User: The target is a peptidase S24/S26A/S26B/S26C domain-containing protein from Candidatus Firestonebacteria, possibly just one domain of it: MTGHRPICFMGDFPGVNKKIARDIIADEIINKGSIRIKVFGGSMSPTIRANSKIKIINSKQVKVGSIICYKTRSWFLIHRITGMNNKTGLITVEGDSKDSVVHKINKSDIIGVVEENMYNKIMHVVSKVERSLNIRP

The starting design is a 70-residue minibinder: MSKFEKLKAKIREWKSKFKNLPPGGKLTVYLDKDGDIVFMYSVNGKPILVIPFPPEEYGGNADGLEELNQ

Predicted starting complex, target first:
Amino acid sequence: MTGHRPICFMGDFPGVNKKIARDIIADEIINKGSIRIKVFGGSMSPTIRANSKIKIINSKQVKVGSIICYKTRSWFLIHRITGMNNKTGLITVEGDSKDSVVHKINKSDIIGVVEENMYNKIMHVVSKVERSLNIRP
Amino acid sequence: MSKFEKLKAKIREWKSKFKNLPPGGKLTVYLDKDGDIVFMYSVNGKPILVIPFPPEEYGGNADGLEELNQ
């Protein structure tokens, strides 16, 4: 562990085969247009709290500010788009929590967009205030 | 469709998605505090995927738990 707590997705347990769960998520998004899941971790805290339920919609229409579900080599992660580079096609993603790390992904890695409710939008404002008060060294 | 038939259909559908479980894999179905029917896939006791269904999707409501246990 790199000093960050494992946060905000459906668990990242080393040594556990996730293929069935990965296939179910992908198939449900493709075939039914959406899936509801319970999230683990808190990388999107306070916007999306650990153990809360979210809905992921089959869409790749995204913008800065969108919360997305995207594939990694081993699993899926849920983060917010914080930047889009039209020249390279790279998308910058980051969790809403102050301890989250920045990742860069391709648009092709996106499998869905998280449907936000009013609570999520309000708590996103809270997360921005928390970050602005925490000036980096 | 009656609420028991909707529930049975939902359970049957989701059980079929998990029919080829790896060693240590387990599917648990339970009713949570919000009245959702929850399908929890775990491996060696660790939850991997947790999928909630609200009452309208299985024909129930928050106070229908006793009927599910019959």

How does it sit on the target?

Model: Every statement about binding here rests on a predicted interface score, and the structures too are computed, not measured. The binder's third strand runs along a target strand, with a backbone hydrogen bond from binder Val50 to target Lys38. On either side, binder Leu49 rests against target Ala21 and Ile25, and binder Ile51 against target Ile35. The binder's Trp14, Lys17 and Phe18 gather around Ile24 on a target helix, while its Asp32, Asp34 and Asp36 form salt bridges with target Lys53.

User: What do V43N and F53W do, in the binder's second and third strands?

Model: This variant is predicted to bind much more weakly. In the parent sequence, Val43 only grazes target Asn17, and Phe53 target Arg36. The variant has no reliable placement, and such light contacts do not explain the loss. Asparagine may destabilize the strand, or tryptophan may crowd its surroundings.

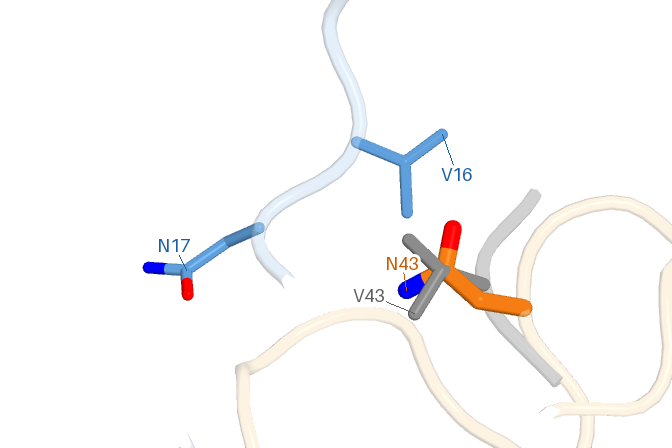
V43N overlaid on the parent pose near target Val16 and Asn17, with the old side chain gray, the new one orange and target residues blue. Each close-up shows one of several predicted models, with close polar atoms joined by dashes; only those that persist from model to model count as bonds in the text.

User: How about Y41F with L49W, on the same strands?

Model: The pair is predicted to be deleterious. Binder Tyr41 only brushes target Asn17 and Ala21, whereas Leu49 sits against target Ala21 and Ile25. The new contacts are uncertain. An indole may be too large for the space leucine fills, though losing the tyrosine hydroxyl could also matter.

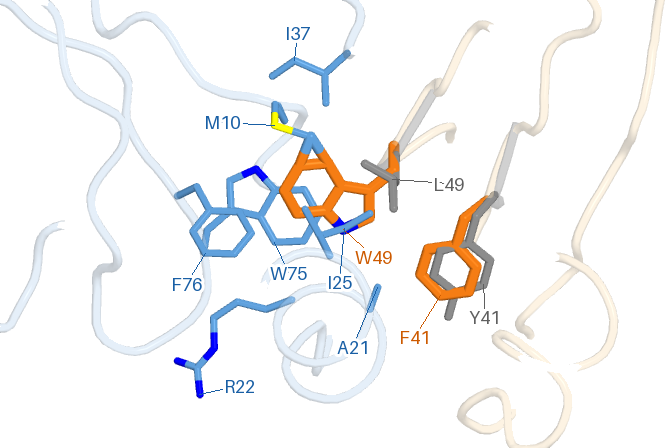
L49W and Y41F with target Met10, Ala21, Arg22, Ile25, Ile37, Trp75 and Phe76.

User: And Y41H with L49F?

Model: That is a far poorer predicted binder, with no dependable pose. Phenylalanine keeps binder position 49 hydrophobic, but a flat ring may fit target Ala21 and Ile25 less well than a branched leucine. The more polar histidine at position 41 could share the blame.

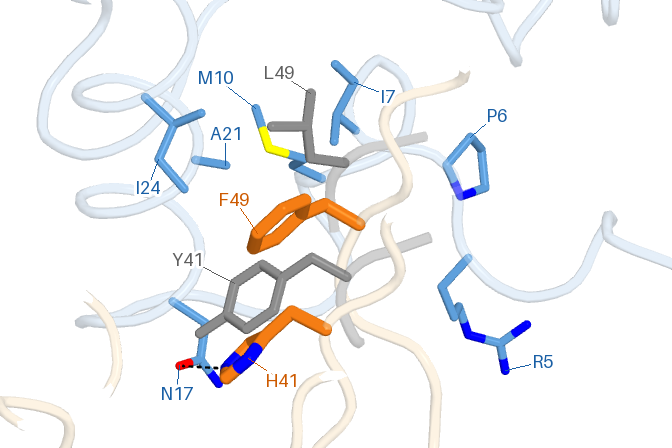
L49F and Y41H with target residues including Met10, Asn17, Ala21 and Ile24.

User: What if L49F comes with the loop edit N20Y instead?

Model: Again the variant is predicted to bind much worse. Binder Asn20 makes only glancing contact with target Ile20, and where the tyrosine would lie is unresolved. Tyr41 is intact here, so suspicion falls on the ring at position 49, although none of these variants isolates it.

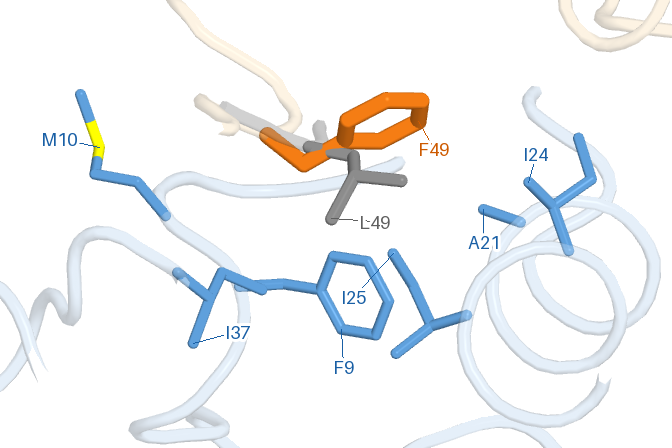
L49F among target Phe9, Met10, Ala21, Ile24, Ile25 and Ile37.

User: What about F18L and P22F, in the loop after the binder's first helix?

Model: Together they are predicted to be strongly deleterious. In the parent sequence, Phe18 leans on target Ile24 and Pro22 on target Ile20; the variant cannot be placed with confidence. Shrinking one side chain while replacing a rigid proline with a bulky aromatic may reshape the loop covering this hydrophobic helix face.

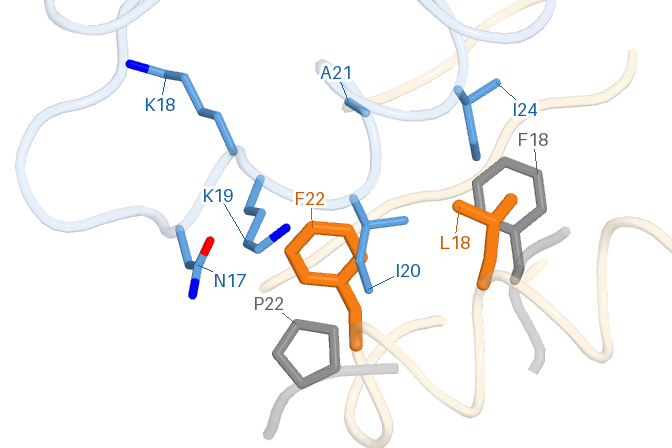
P22F and F18L overlaid on the parent pose, near target residues including Ile20, Ala21 and Ile24.

User: How does F18I fare with I51V?

Model: It is inferior by the score. Both edits trim hydrophobic side chains that meet the target, Phe18 at target Ile24 and Ile51 at target Ile35. Less buried surface is a plausible cause, but there is no trustworthy pose to confirm it, and the edits cannot be separated.

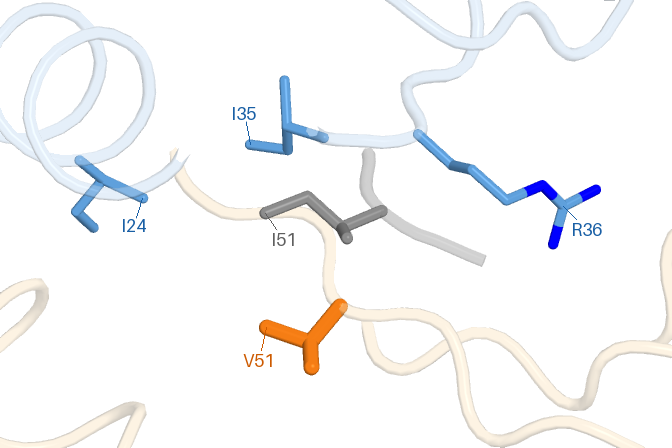
I51V overlaid on the parent pose beside target Ile24, Ile35 and Arg36.

User: What happens with K8Y and K17F in the first helix?

Model: The variant is predicted to bind more weakly. Binder Lys8 has no consistent partner on the target, but Lys17 lies against target Ile24 and pairs with target Glu28. The new arrangement is unclear. Phenylalanine cannot make that salt bridge, which may account for the drop.

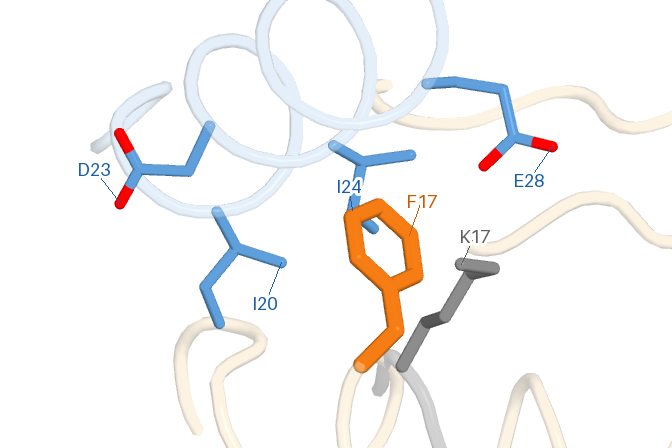
K17F overlaid on the parent pose with target Ile20, Asp23, Ile24 and Glu28.

User: And I48Y alone, in the third strand?

Model: This single edit gives a much poorer predicted binder, so the starting design remains the parent sequence. Binder Ile48 contacts target Trp75, and with tyrosine no convincing complex emerges. The site may need a compact, beta-branched side chain more than a long ring with a polar tip.

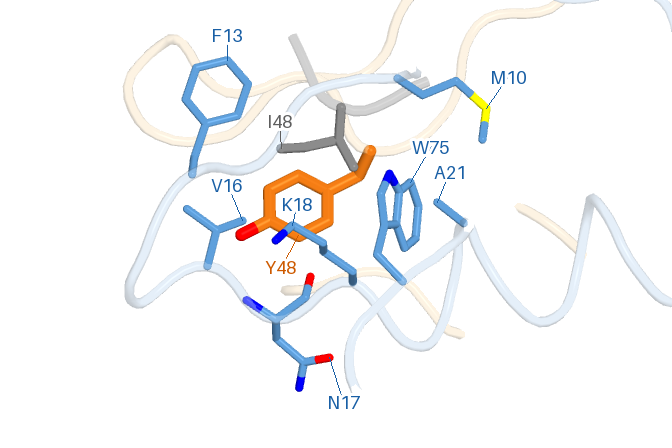
I48Y overlaid on the parent pose, with target residues including Met10, Phe13 and Trp75.

User: What does P52V do, further along that strand?

Model: It is predicted to bind more tightly, and the variant becomes the parent sequence. Binder Pro52 touches target Arg36, Ile37 and Lys53. Valine keeps the Arg36 and Lys53 contacts and adds a backbone hydrogen bond to Arg36. Proline lacks an amide hydrogen, while valine has one and favors strands, so the gain probably comes from longer strand pairing. Elsewhere, binder Leu21 settles against target Ala21 and Ile24, as binder Lys17 and Phe18 leave Ile24.

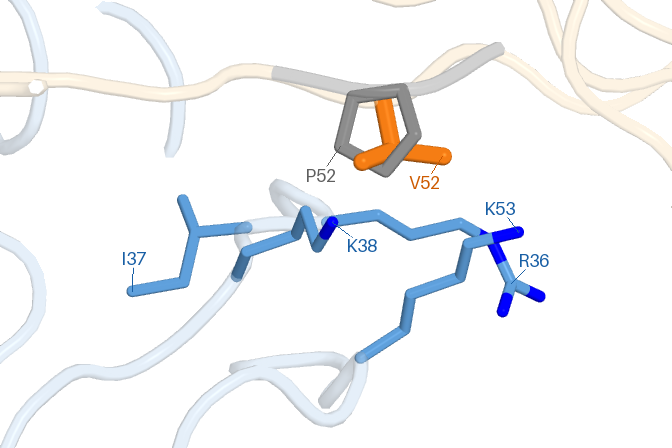
P52V beside target Arg36, Ile37, Lys38 and Lys53.

User: What about I51E, next door?

Model: The edit is predicted to be deleterious. Glutamate still reaches target Ile35, as the isoleucine does, but brings a negative charge close to target Glu28. The binder shifts: its Glu13 and Lys17 lose their salt bridges, while its Lys10 pairs with Glu28 and its Phe18 meets target Ile20 and Ile24. Repulsion and a charge in a hydrophobic spot likely outweigh those gains.

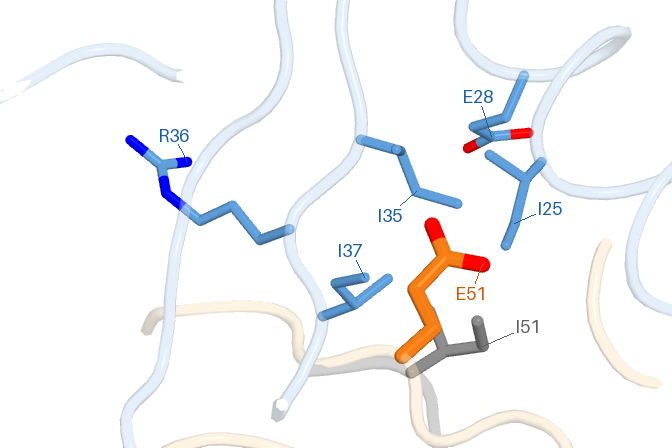
I51E with target Ile25, Glu28, Ile35, Arg36 and Ile37.

User: How do D32E in the first strand and N44M in a loop turn out?

Model: This variant is predicted to bind worse. Binder Glu32 keeps the aspartate's salt bridge to target Lys53 and adds one to target Lys38, and Met44 reaches target Phe13 where asparagine has no lasting contact. The pose also moves, with binder Leu21 leaving target Ala21 and Ile24, and binder Lys17 and Phe18 returning to Ile24. These contacts do not readily explain the decline.

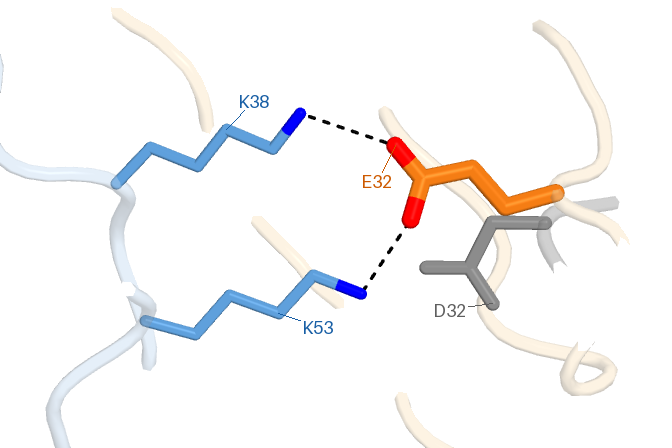
D32E with target Lys38 and Lys53.

User: And P54E, just past the third strand?

Model: It is predicted to be neutral and is not carried forward. Proline and glutamate both lie against target Arg36. Despite the opposite charges, no salt bridge appears, which may be why nothing is gained.

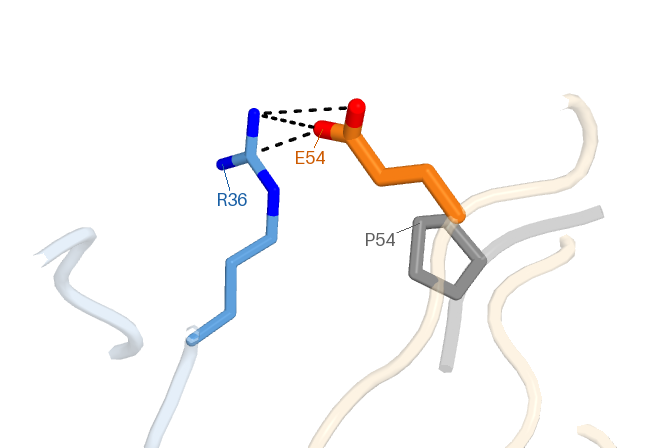
P54E next to target Arg36.

User: What about E13R in the first helix with L21P in the following loop?

Model: This variant is far superior by the score, and both edits join P52V in the parent sequence. Binder Glu13 pairs with target Lys32 but sits near the like-charged target Glu28, and Leu21 touches target Ile20, Ala21 and Ile24. Neither new residue keeps a steady hold on the target. Instead, binder Lys10 takes over from Lys17 in the salt bridge to Glu28, and Phe18 covers target Ile20 and Ile24. Relieved repulsion, a stiffer loop that positions Phe18, or both could be responsible.

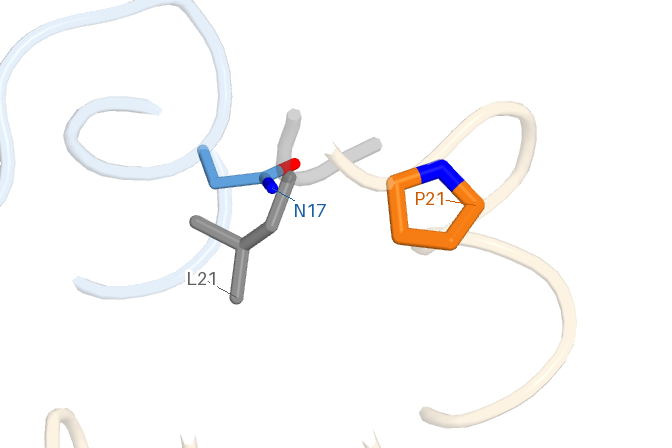
L21P near target Asn17, with the old binder overlaid on the new pose.

User: What do L31K and M40K do, in the first and second strands?

Model: Predicted binding is essentially unchanged, and the parent sequence stays as it is. Neither position engages the target before or after, which probably explains why the added charges are tolerated.

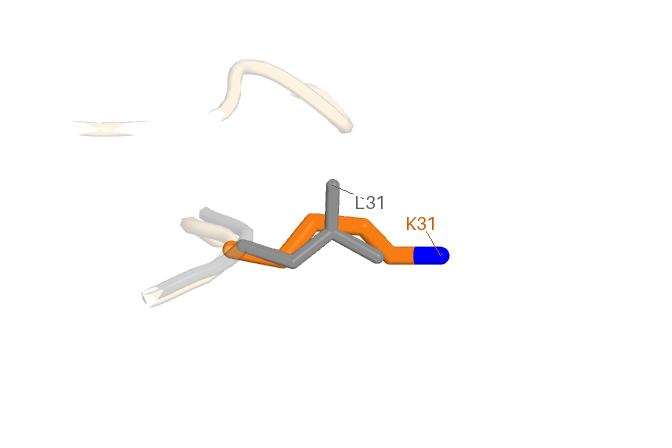
L31K, with no target residue close enough to be drawn.

User: How does L49D fare?

Model: It is predicted to bind far more weakly. Binder Leu49 lies against target Ala21 and Ile25, and with aspartate the complex has no reliable pose. Burying a short, charged side chain there is likely costly. Taken with the aromatic variants, this suggests that the site needs both leucine's hydrophobicity and its shape.

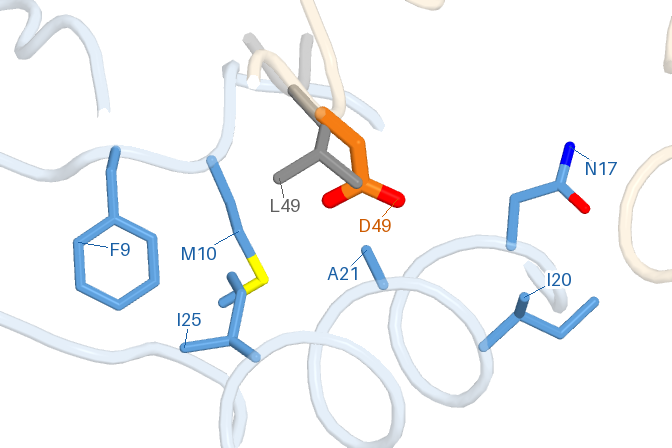
L49D overlaid on the parent pose, among target residues including Met10, Ile20, Ala21 and Ile25.

User: And K10R in the first helix with Y41W in the second strand?

Model: The pair is predicted to be neutral and is not kept. Binder Arg10 preserves the lysine's salt bridge to target Glu28, but also presses against the positively charged target Lys32, which loses its salt bridge with binder Glu57. Trp41 reaches target Val16 and Ala21, where tyrosine has no persistent contact. The gains and losses may cancel.

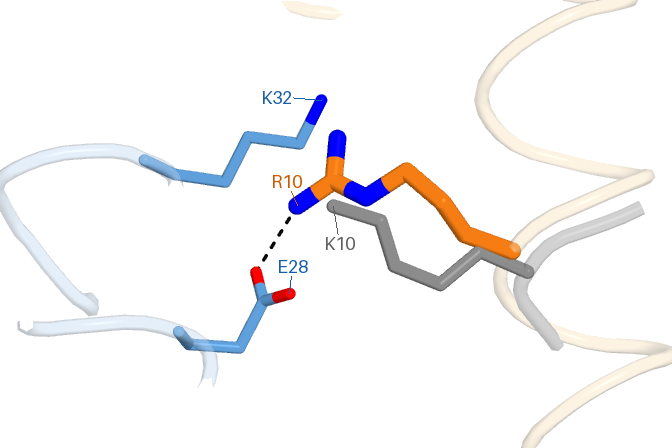
K10R with target Glu28 and Lys32.

User: Which design is best overall?

Model: The one carrying E13R, L21P and P52V, a far better predicted binder than the start, with a confidently modelled interface: MSKFEKLKAKIRRWKSKFKNPPPGGKLTVYLDKDGDIVFMYSVNGKPILVIVFPPEEYGGNADGLEELNQ

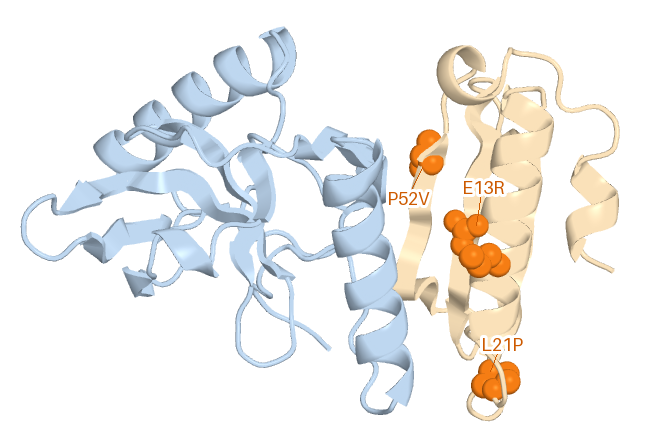
The final complex, with the target pale blue, the binder pale orange and side chains that differ from the start as orange spheres.

User: What does this target want from a binder?

Model: The predictions favor a binder strand that bonds to the target through its backbone: Ile48 to target Gly11, Val50 to target Lys38 and Val52 to target Arg36. Its side chains are best kept aliphatic, with Ile48 against target Phe13, Leu49 against target Ala21 and Ile25, and Ile51 against target Ile35. Valine is preferred to proline at position 52.

Beside the strand, they favor the binder's aromatic Trp14 and Phe18, along with Lys17, over the target helix bearing Ile20 and Ile24. Complementary charges line the rim: binder Lys10 meets target Glu28, binder Asp32, Asp34 and Asp36 meet target Lys53, and binder Glu57 meets target Lys32 and Arg36. Arg13 and Pro21 are favored as a pair, apparently acting indirectly.

The predictions argue against acidic residues at binder positions 49 and 51 and tyrosine at 48. Less certainly, since those edits come in pairs, they also disfavor aromatics at 49 or 17 and smaller aliphatic replacements for Phe18.